# An Antibody Fv Against a Bacterial DUF2283 Protein

The starting design is an antibody Fv that sits across an acidic stretch of its target, a bacterial DUF2283 domain-containing protein. Every structure and every verdict on binding here is computed, not measured.

Target sequence: MKVVYDKETDSMTITFKDVEIRDSDEIRPNVIVDYSFDDEIVRIEILHASEMVDNAREIQFAFTESVAA

Starting Fv: VH: EVQLVESGGALVQPGRSLRLSCAASGFTFSDKLMHWVRQAPGKGLEWVSGISPSGSSTGYADSVKGRFTISRDNAKNSLYLQVNSLRAEDTALYYCVKDNGKRIGSRYYPSGFDYWGQGTLVTVSS VL: DIVMTQFPLSLPVTPGEPASISCRSSQSLLEFRPTPRLDWYLQKPGQSPQLLIYLVSNRASGVPDRFSGSGSGTDFTLKISRVEAEDVGVYYCMQSSKGYTFGQGTRLEIK

The two are predicted to dock like this:
């Protein structure tokens, strides 16, 4: 999983798979999802990301020692 | 003008293989998703397979997974379908189909199947 | 694994009268995408299919305004406000919100 914040566009991109997409949808304002042919989410882009989080250049990451059931 | 010309359909015995081809012109082929759709004689339409603009992502109907392989050659503006282990139920007219999508950056926004070829007939009979 | 079911399967119509064709999905298309990806195609006798409507309600280029589409969730409708002789053929809906699935077709005939 790769997370990239682009300051010039104020967009945050979360990439789950490095594959070419089948299609995209804006599932709500400023949230775009890219899908594979298997209908899996490949990438999520959040536009105007600084308006959604306190610090778009900081990601806190934690493991809980287990995968959700 | 958009043109899609299929070829490679034939009469074959069960278990044989064929390679279907589609020559495309009149649009930027490398920007479009492409599909194969088939129609058994006297029957409805069935989506068979699709392929992303670069060819790196493919999809298949459950009825053909593991037997059919879609590919494209963007330098030759050509779409292909390798059809292996053919069965009687694969008998159909196979259409080459253009997706009317728009590529914006790395994204693709489909808007229907706007052009269909005339089809190439595959008949599987003993 | 979305099944698309069309009604009626056969639709005899007098020229000049309206026609309505329904398409129902086995699951709500809104479960997969915020806008249903539902198209309508016409296959005239002896011809390849042609696109009429995409994304529920948008007419394809060159399609007369007597054709209209509507619906959401599981229920979608194609309407022809005034049927003409050239409208004869088989109408298919197709969803592409999850995979790609055609309905079984509705044959429109002149009676």

Numbering is sequential along each chain. H: and L: mark the heavy and light chains, and unprefixed residues belong to the target.

In CDR-H2, H:Ser52, H:Ser54, H:Ser56 and H:Ser57 hydrogen-bond to Glu20. CDR-H3 pairs its backbone with that of Ser24, while H:Arg107 forms salt bridges with Asp34 and Glu45. In CDR-L1, L:Arg33 and L:Arg37 pair with Asp23 and Asp25, the former also reaching Asp39. H:Leu33 and L:Tyr100 rest against Arg22 and Phe37. This design is the current lead until a variant outranks it.

## Round 1: L:Arg33Trp and L:Tyr100Gly

The pair ranks far worse than the start. No reliable pose emerges, so the cause must be inferred: tryptophan cannot replace arginine's salt bridges to Asp23, Asp25 and Asp39, and glycine has no ring to lay against Arg22 and Phe37.

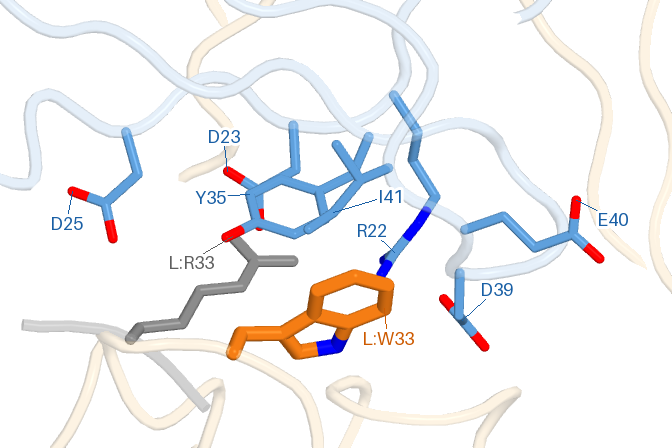
L:Arg33Trp near Asp23, Asp25 and Asp39, with the old side chain gray, the new one orange and target residues blue. Dashes in these pictures mark polar contacts in a single prediction; the discussion ignores those that don't recur across predictions.

## Round 2: H:Gly50Arg, H:Ser52Phe, H:Gly55Arg and L:Gly99Arg

This variant ranks far lower, and its placement is uncertain. Phenylalanine lacks the hydroxyl that H:Ser52 offers Glu20, and three arginines need room where glycines lay near Phe37, Glu20 and Asp39. Crowding is plausible, though no single mutation can be blamed.

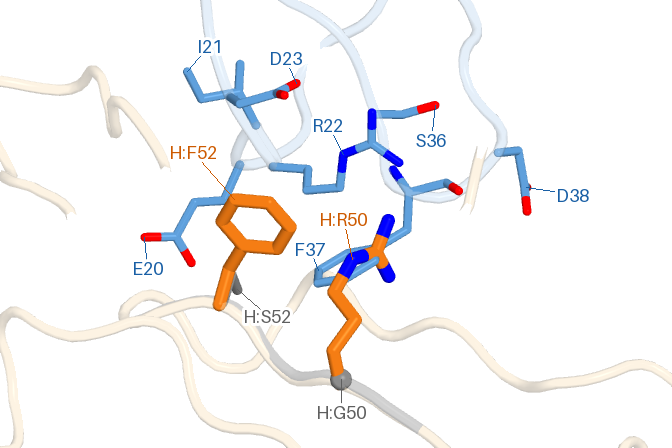
H:Ser52Phe and H:Gly50Arg near Glu20 and Phe37, with the variant laid onto the earlier design's pose.

## Round 3: H:Ser57Val

Valine ranks worse and yields no dependable model. The serine hydrogen-bonds to the Glu20 backbone and touches Phe37, so a branched, nonpolar replacement probably suits this spot poorly.

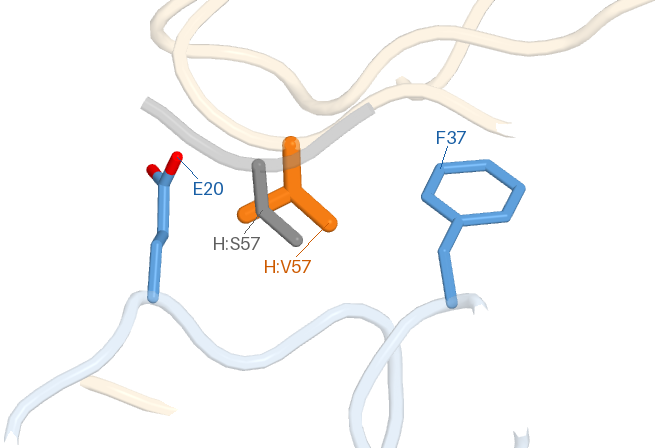
H:Ser57Val beside Glu20 and Phe37.

## Round 4: H:Leu33Pro, H:Tyr108Arg, L:Arg37Tyr and L:Ser97Ile

Together these rank lower. H:Arg108 keeps the backbone pairing with Ser24 and adds packing on Ile21 and Arg22. However, H:Pro33 loses Arg22, and L:Tyr37 trades the salt bridges to Asp23 and Asp25 for a hydrogen bond to Asp23. L:Ile97 stays peripheral. The losses may outweigh the gains.

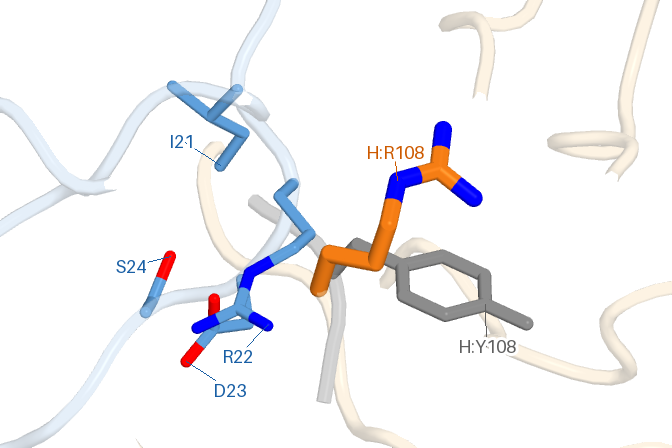
H:Tyr108Arg alongside Ile21, Arg22 and Ser24.

## Round 5: H:Gly50Phe, H:Ser54Arg, H:Ser57Leu and H:Arg107Lys

The combination ranks worse, with no trustworthy pose. It removes two hydroxyls from around Glu20, adds bulk near Phe37 and alters the group facing Asp34 and Glu45. Any of these could be responsible.

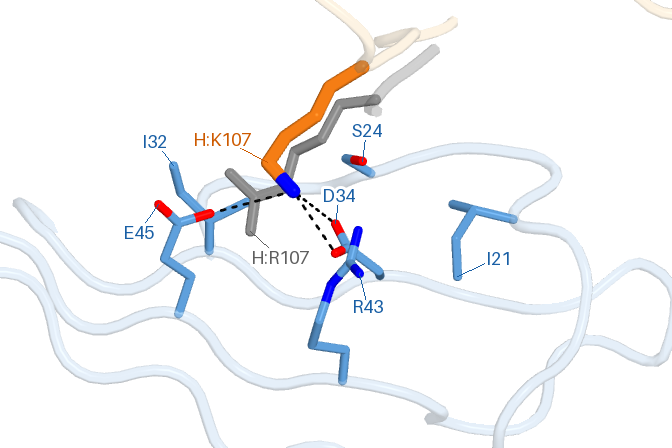
H:Arg107Lys near Ile32, Asp34 and Glu45.

## Round 6: L:Arg33Asn and L:Arg37Ser

The double mutant ranks lower and cannot be placed with confidence. Short, neutral side chains replace both arginines, presumably leaving Asp23, Asp25 and Asp39 without a countercharge.

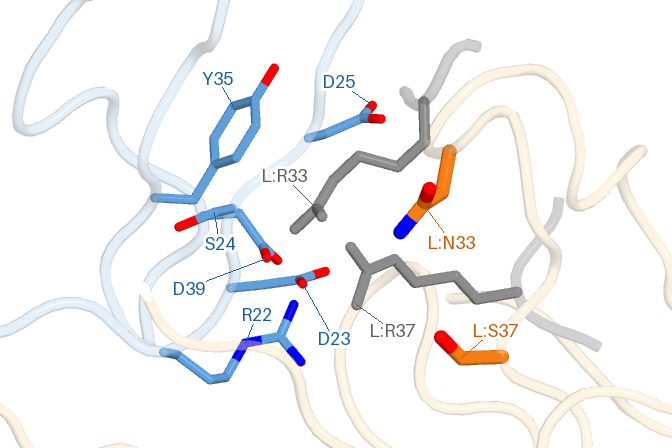
L:Arg33Asn and L:Arg37Ser facing Asp23, Asp25 and Asp39.

## Round 7: H:Ser106Asn and L:Arg37Lys

This pair ranks far better and becomes the current lead. Position H:106, previously just grazing the target, now hydrogen-bonds to Arg43 through its backbone, and the L:Gly99 backbone gains a bond to Arg22. L:Lys37 keeps the Asp25 salt bridge but not arginine's contacts with Asp23 and Ser24. These modest shifts do not fully explain the gain, and neither mutation can claim it alone.

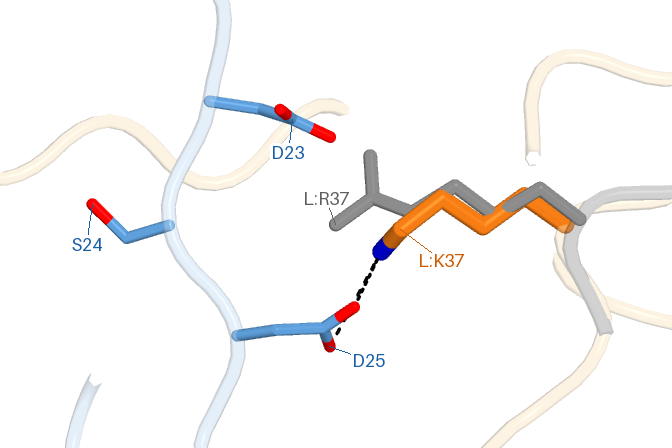
L:Arg37Lys beside Asp23, Ser24 and Asp25.

## Round 8: L:Arg33Ser

With serine here, the design ranks far worse. Contact with Asp25, including a hydrogen bond, is all that remains of arginine's salt bridges and its packing on Tyr35. Farther off, H:Ser57 loses Glu20 and Phe37. This lone mutation suggests that the long, cationic side chain anchors the interface, despite lying near the like-charged Arg22.

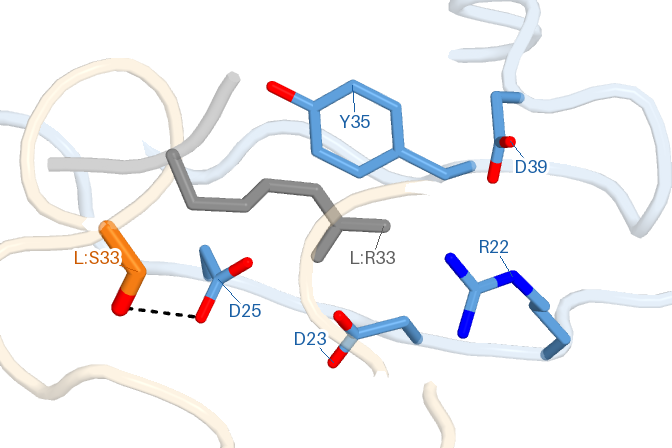
L:Arg33Ser near Asp23, Asp25, Tyr35 and Asp39.

## Round 9: H:Tyr109Ser

Removing the ring makes the design rank lower. Tyrosine lies against Ser24, whereas serine makes no lasting contact, probably because it is too small to cover that surface.

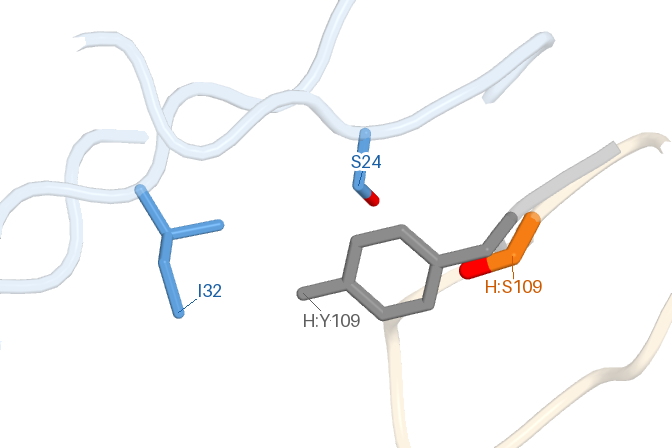
H:Tyr109Ser near Ser24 and Ile32.

## Round 10: L:Lys98Asp

The charge reversal ranks about the same and is not kept. Lysine only brushes Asp39. Aspartate puts a like charge near it, and L:Gly99 loses its bond to Arg22, yet this marginal position appears tolerant.

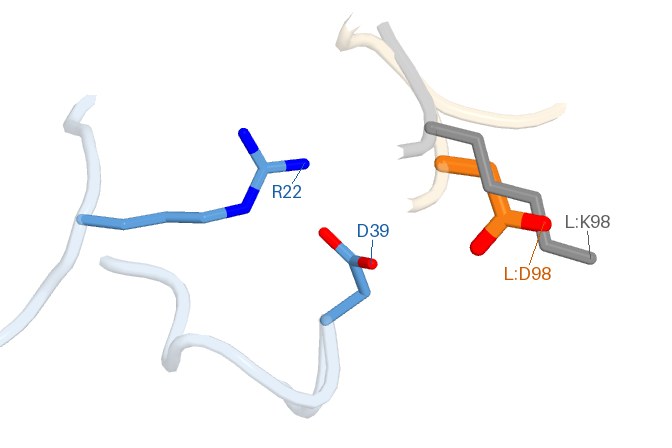
L:Lys98Asp near Arg22 and Asp39.

## Round 11: H:Tyr109Phe, H:Pro110Leu, L:Phe32Leu and L:Gly99Leu

The set ranks higher, and all four mutations enter the current lead. H:Phe109 still covers Ser24, H:Leu110 packs against Asp23 as proline did, and position L:32 remains out of steady contact. L:Leu99 exchanges backbone bonds to Arg22 and Asp39 for packing on Phe37, while the L:Ser97 backbone picks up Arg22. Added nonpolar contact may help, but the credit cannot be divided.

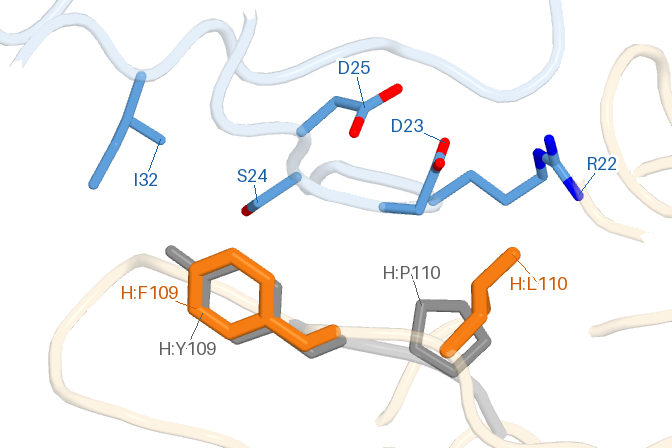
H:Tyr109Phe and H:Pro110Leu along Asp23, Ser24 and Asp25.

## Round 12: H:Arg107His

Histidine ranks better and is carried forward. In the preceding lead, arginine touches only Ile32 and Glu45, forming a salt bridge with the latter. Histidine packs against Ser24, Ile32, Asp34 and Glu45 and hydrogen-bonds to both carboxylates. Nearby, H:Tyr108 gains Ile21, and H:Phe109 gains Asp25 and Ile32. The compact polar ring apparently lets the loop settle closer, so fit may matter more here than charge.

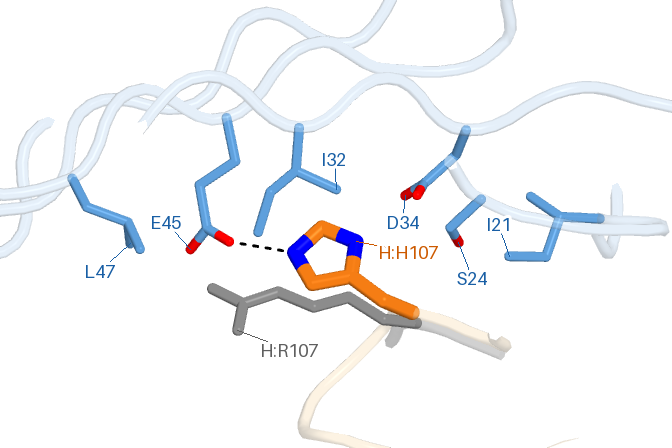
H:Arg107His among Ser24, Ile32, Asp34 and Glu45.

## Round 13: H:His107Arg and H:Leu110Pro

Restoring these two starting residues ranks far worse. Arginine regains the Glu45 salt bridge but gives up Ser24 and Asp34, and L:Arg33 loses Asp39. Proline still touches Asp23. The drop is larger than the gain from histidine alone, hinting that leucine also contributes.

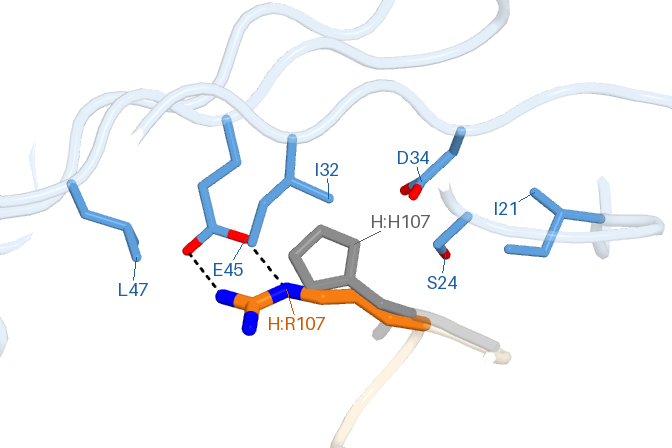
H:His107Arg near Ile32, Asp34 and Glu45.

## Round 14: H:Leu33Val and H:Phe109Arg

These mutations rank far lower. The shorter valine hardly reaches Arg22 and Phe37, and arginine only skims the area where phenylalanine covered Ser24, Asp25 and Ile32. L:Leu99 also leaves Phe37. Positive charge seems a poor substitute for packing here, even beside acidic residues.

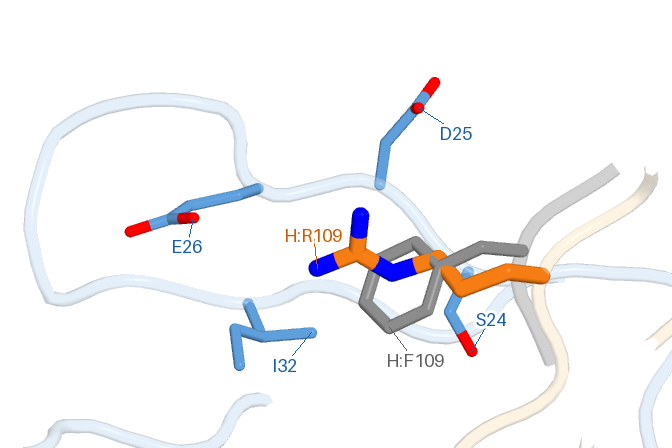
H:Phe109Arg near Ser24, Asp25, Glu26 and Ile32.

## Round 15: H:Ser52Asn

Asparagine leaves the ranking essentially unchanged, so serine stays. Although H:Leu33 loses its packing and H:Ser54 a backbone bond, the amide still hydrogen-bonds to Glu20, which may be what this position mainly needs.

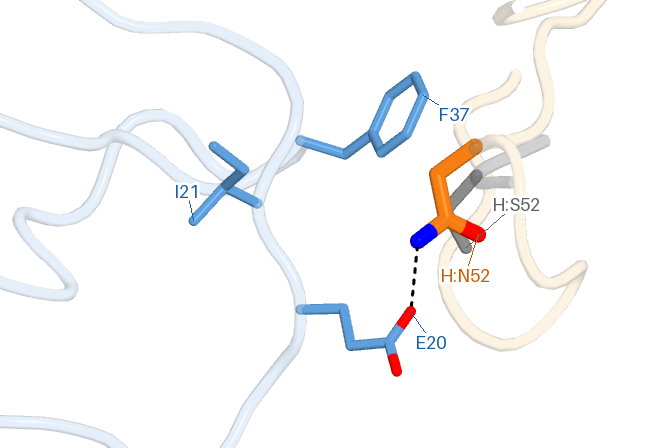
H:Ser52Asn beside Glu20, Ile21 and Phe37.

## Round 16: H:Ile51Gln and L:Lys37His

The variant ranks level with the current lead and is set aside. Position H:51 only skirts Phe37 with either residue. In this lead, L:Lys37 bridges Asp23 and Asp25 and bonds to the Ser24 backbone, whereas histidine keeps just a hydrogen bond to Asp25. A full positive charge therefore seems optional at L:37.

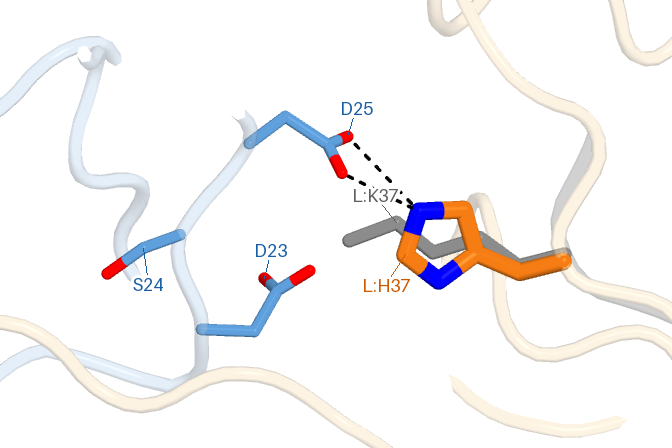
L:Lys37His near Asp23, Ser24 and Asp25.

## Round 17: L:Ser97His

There is no clear change in rank, and the current lead stands. Both residues bond to Arg22 through the backbone, which probably explains why the side chain matters little.

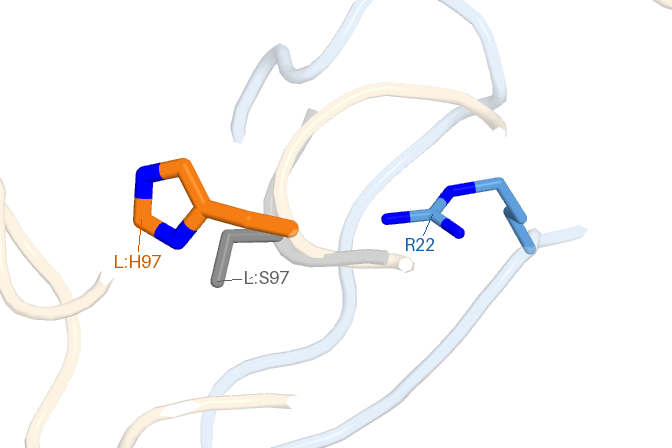
L:Ser97His beside Arg22.

## Round 18: H:Ser54Met, H:Tyr108Asn, H:Phe109Glu and H:Leu110Val

This group ranks far worse. H:Asn108 and H:Val110 lose steady contact, abandoning Ile21, Ser24 and Asp23, while H:Glu109 replaces ring packing with a negative charge near Asp25. H:Met54 keeps its backbone bond to Glu20 but loses the side-chain one. The disengagement of CDR-H3 is the likeliest cause.

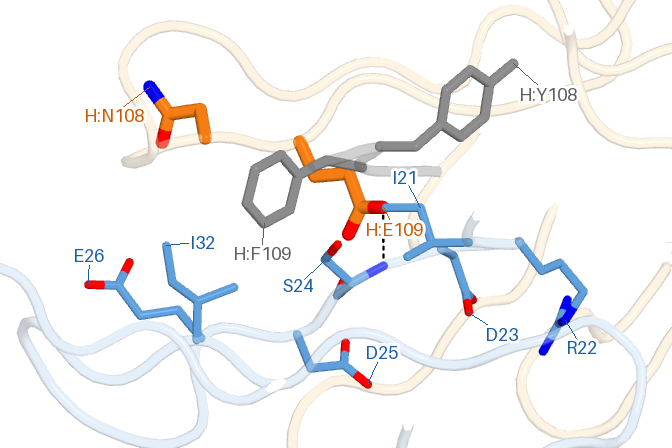
H:Phe109Glu and H:Tyr108Asn along Ile21, Ser24 and Asp25.

## The final design

The best design is the lead from round 12, which ranks far better than the start and has a confidently predicted interface. It carries H:Ser106Asn, H:Arg107His, H:Tyr109Phe, H:Pro110Leu, L:Phe32Leu, L:Arg37Lys and L:Gly99Leu.

Final Fv: VH: EVQLVESGGALVQPGRSLRLSCAASGFTFSDKLMHWVRQAPGKGLEWVSGISPSGSSTGYADSVKGRFTISRDNAKNSLYLQVNSLRAEDTALYYCVKDNGKRIGNHYFLSGFDYWGQGTLVTVSS VL: DIVMTQFPLSLPVTPGEPASISCRSSQSLLELRPTPKLDWYLQKPGQSPQLLIYLVSNRASGVPDRFSGSGSGTDFTLKISRVEAEDVGVYYCMQSSKLYTFGQGTRLEIK

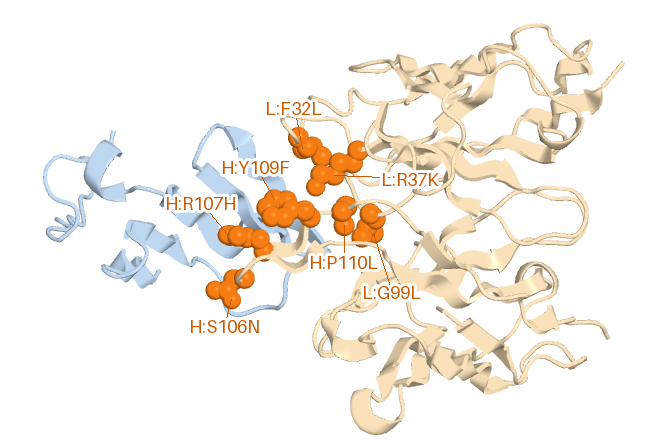
The final complex, with the target pale blue, the binder pale orange and side chains that differ from the start as orange spheres.

## What this target wants

The predictions favor arginine at L:33, spanning Asp23, Asp25 and Asp39, with lysine or histidine at L:37 facing Asp25. In CDR-H3, they favor histidine at H:107 against Asp34 and Glu45, backbone pairing between H:108 and Ser24, and an aromatic ring at H:109. Around Glu20, small polar side chains fare best, notably serine at H:57 and serine or asparagine at H:52. H:Asn106 and the leucines at H:33, H:110 and L:99 complete the favored surface, though none is tested by a single mutation.

The predictions argue against removing the charge at L:33, placing small or charged residues at H:109, and crowding CDR-H2 with bulky or nonpolar groups. Acidic as this surface is, extra arginines bring no predicted advantage: the models prefer positive charge where it reaches the aspartate cluster, and close fit elsewhere.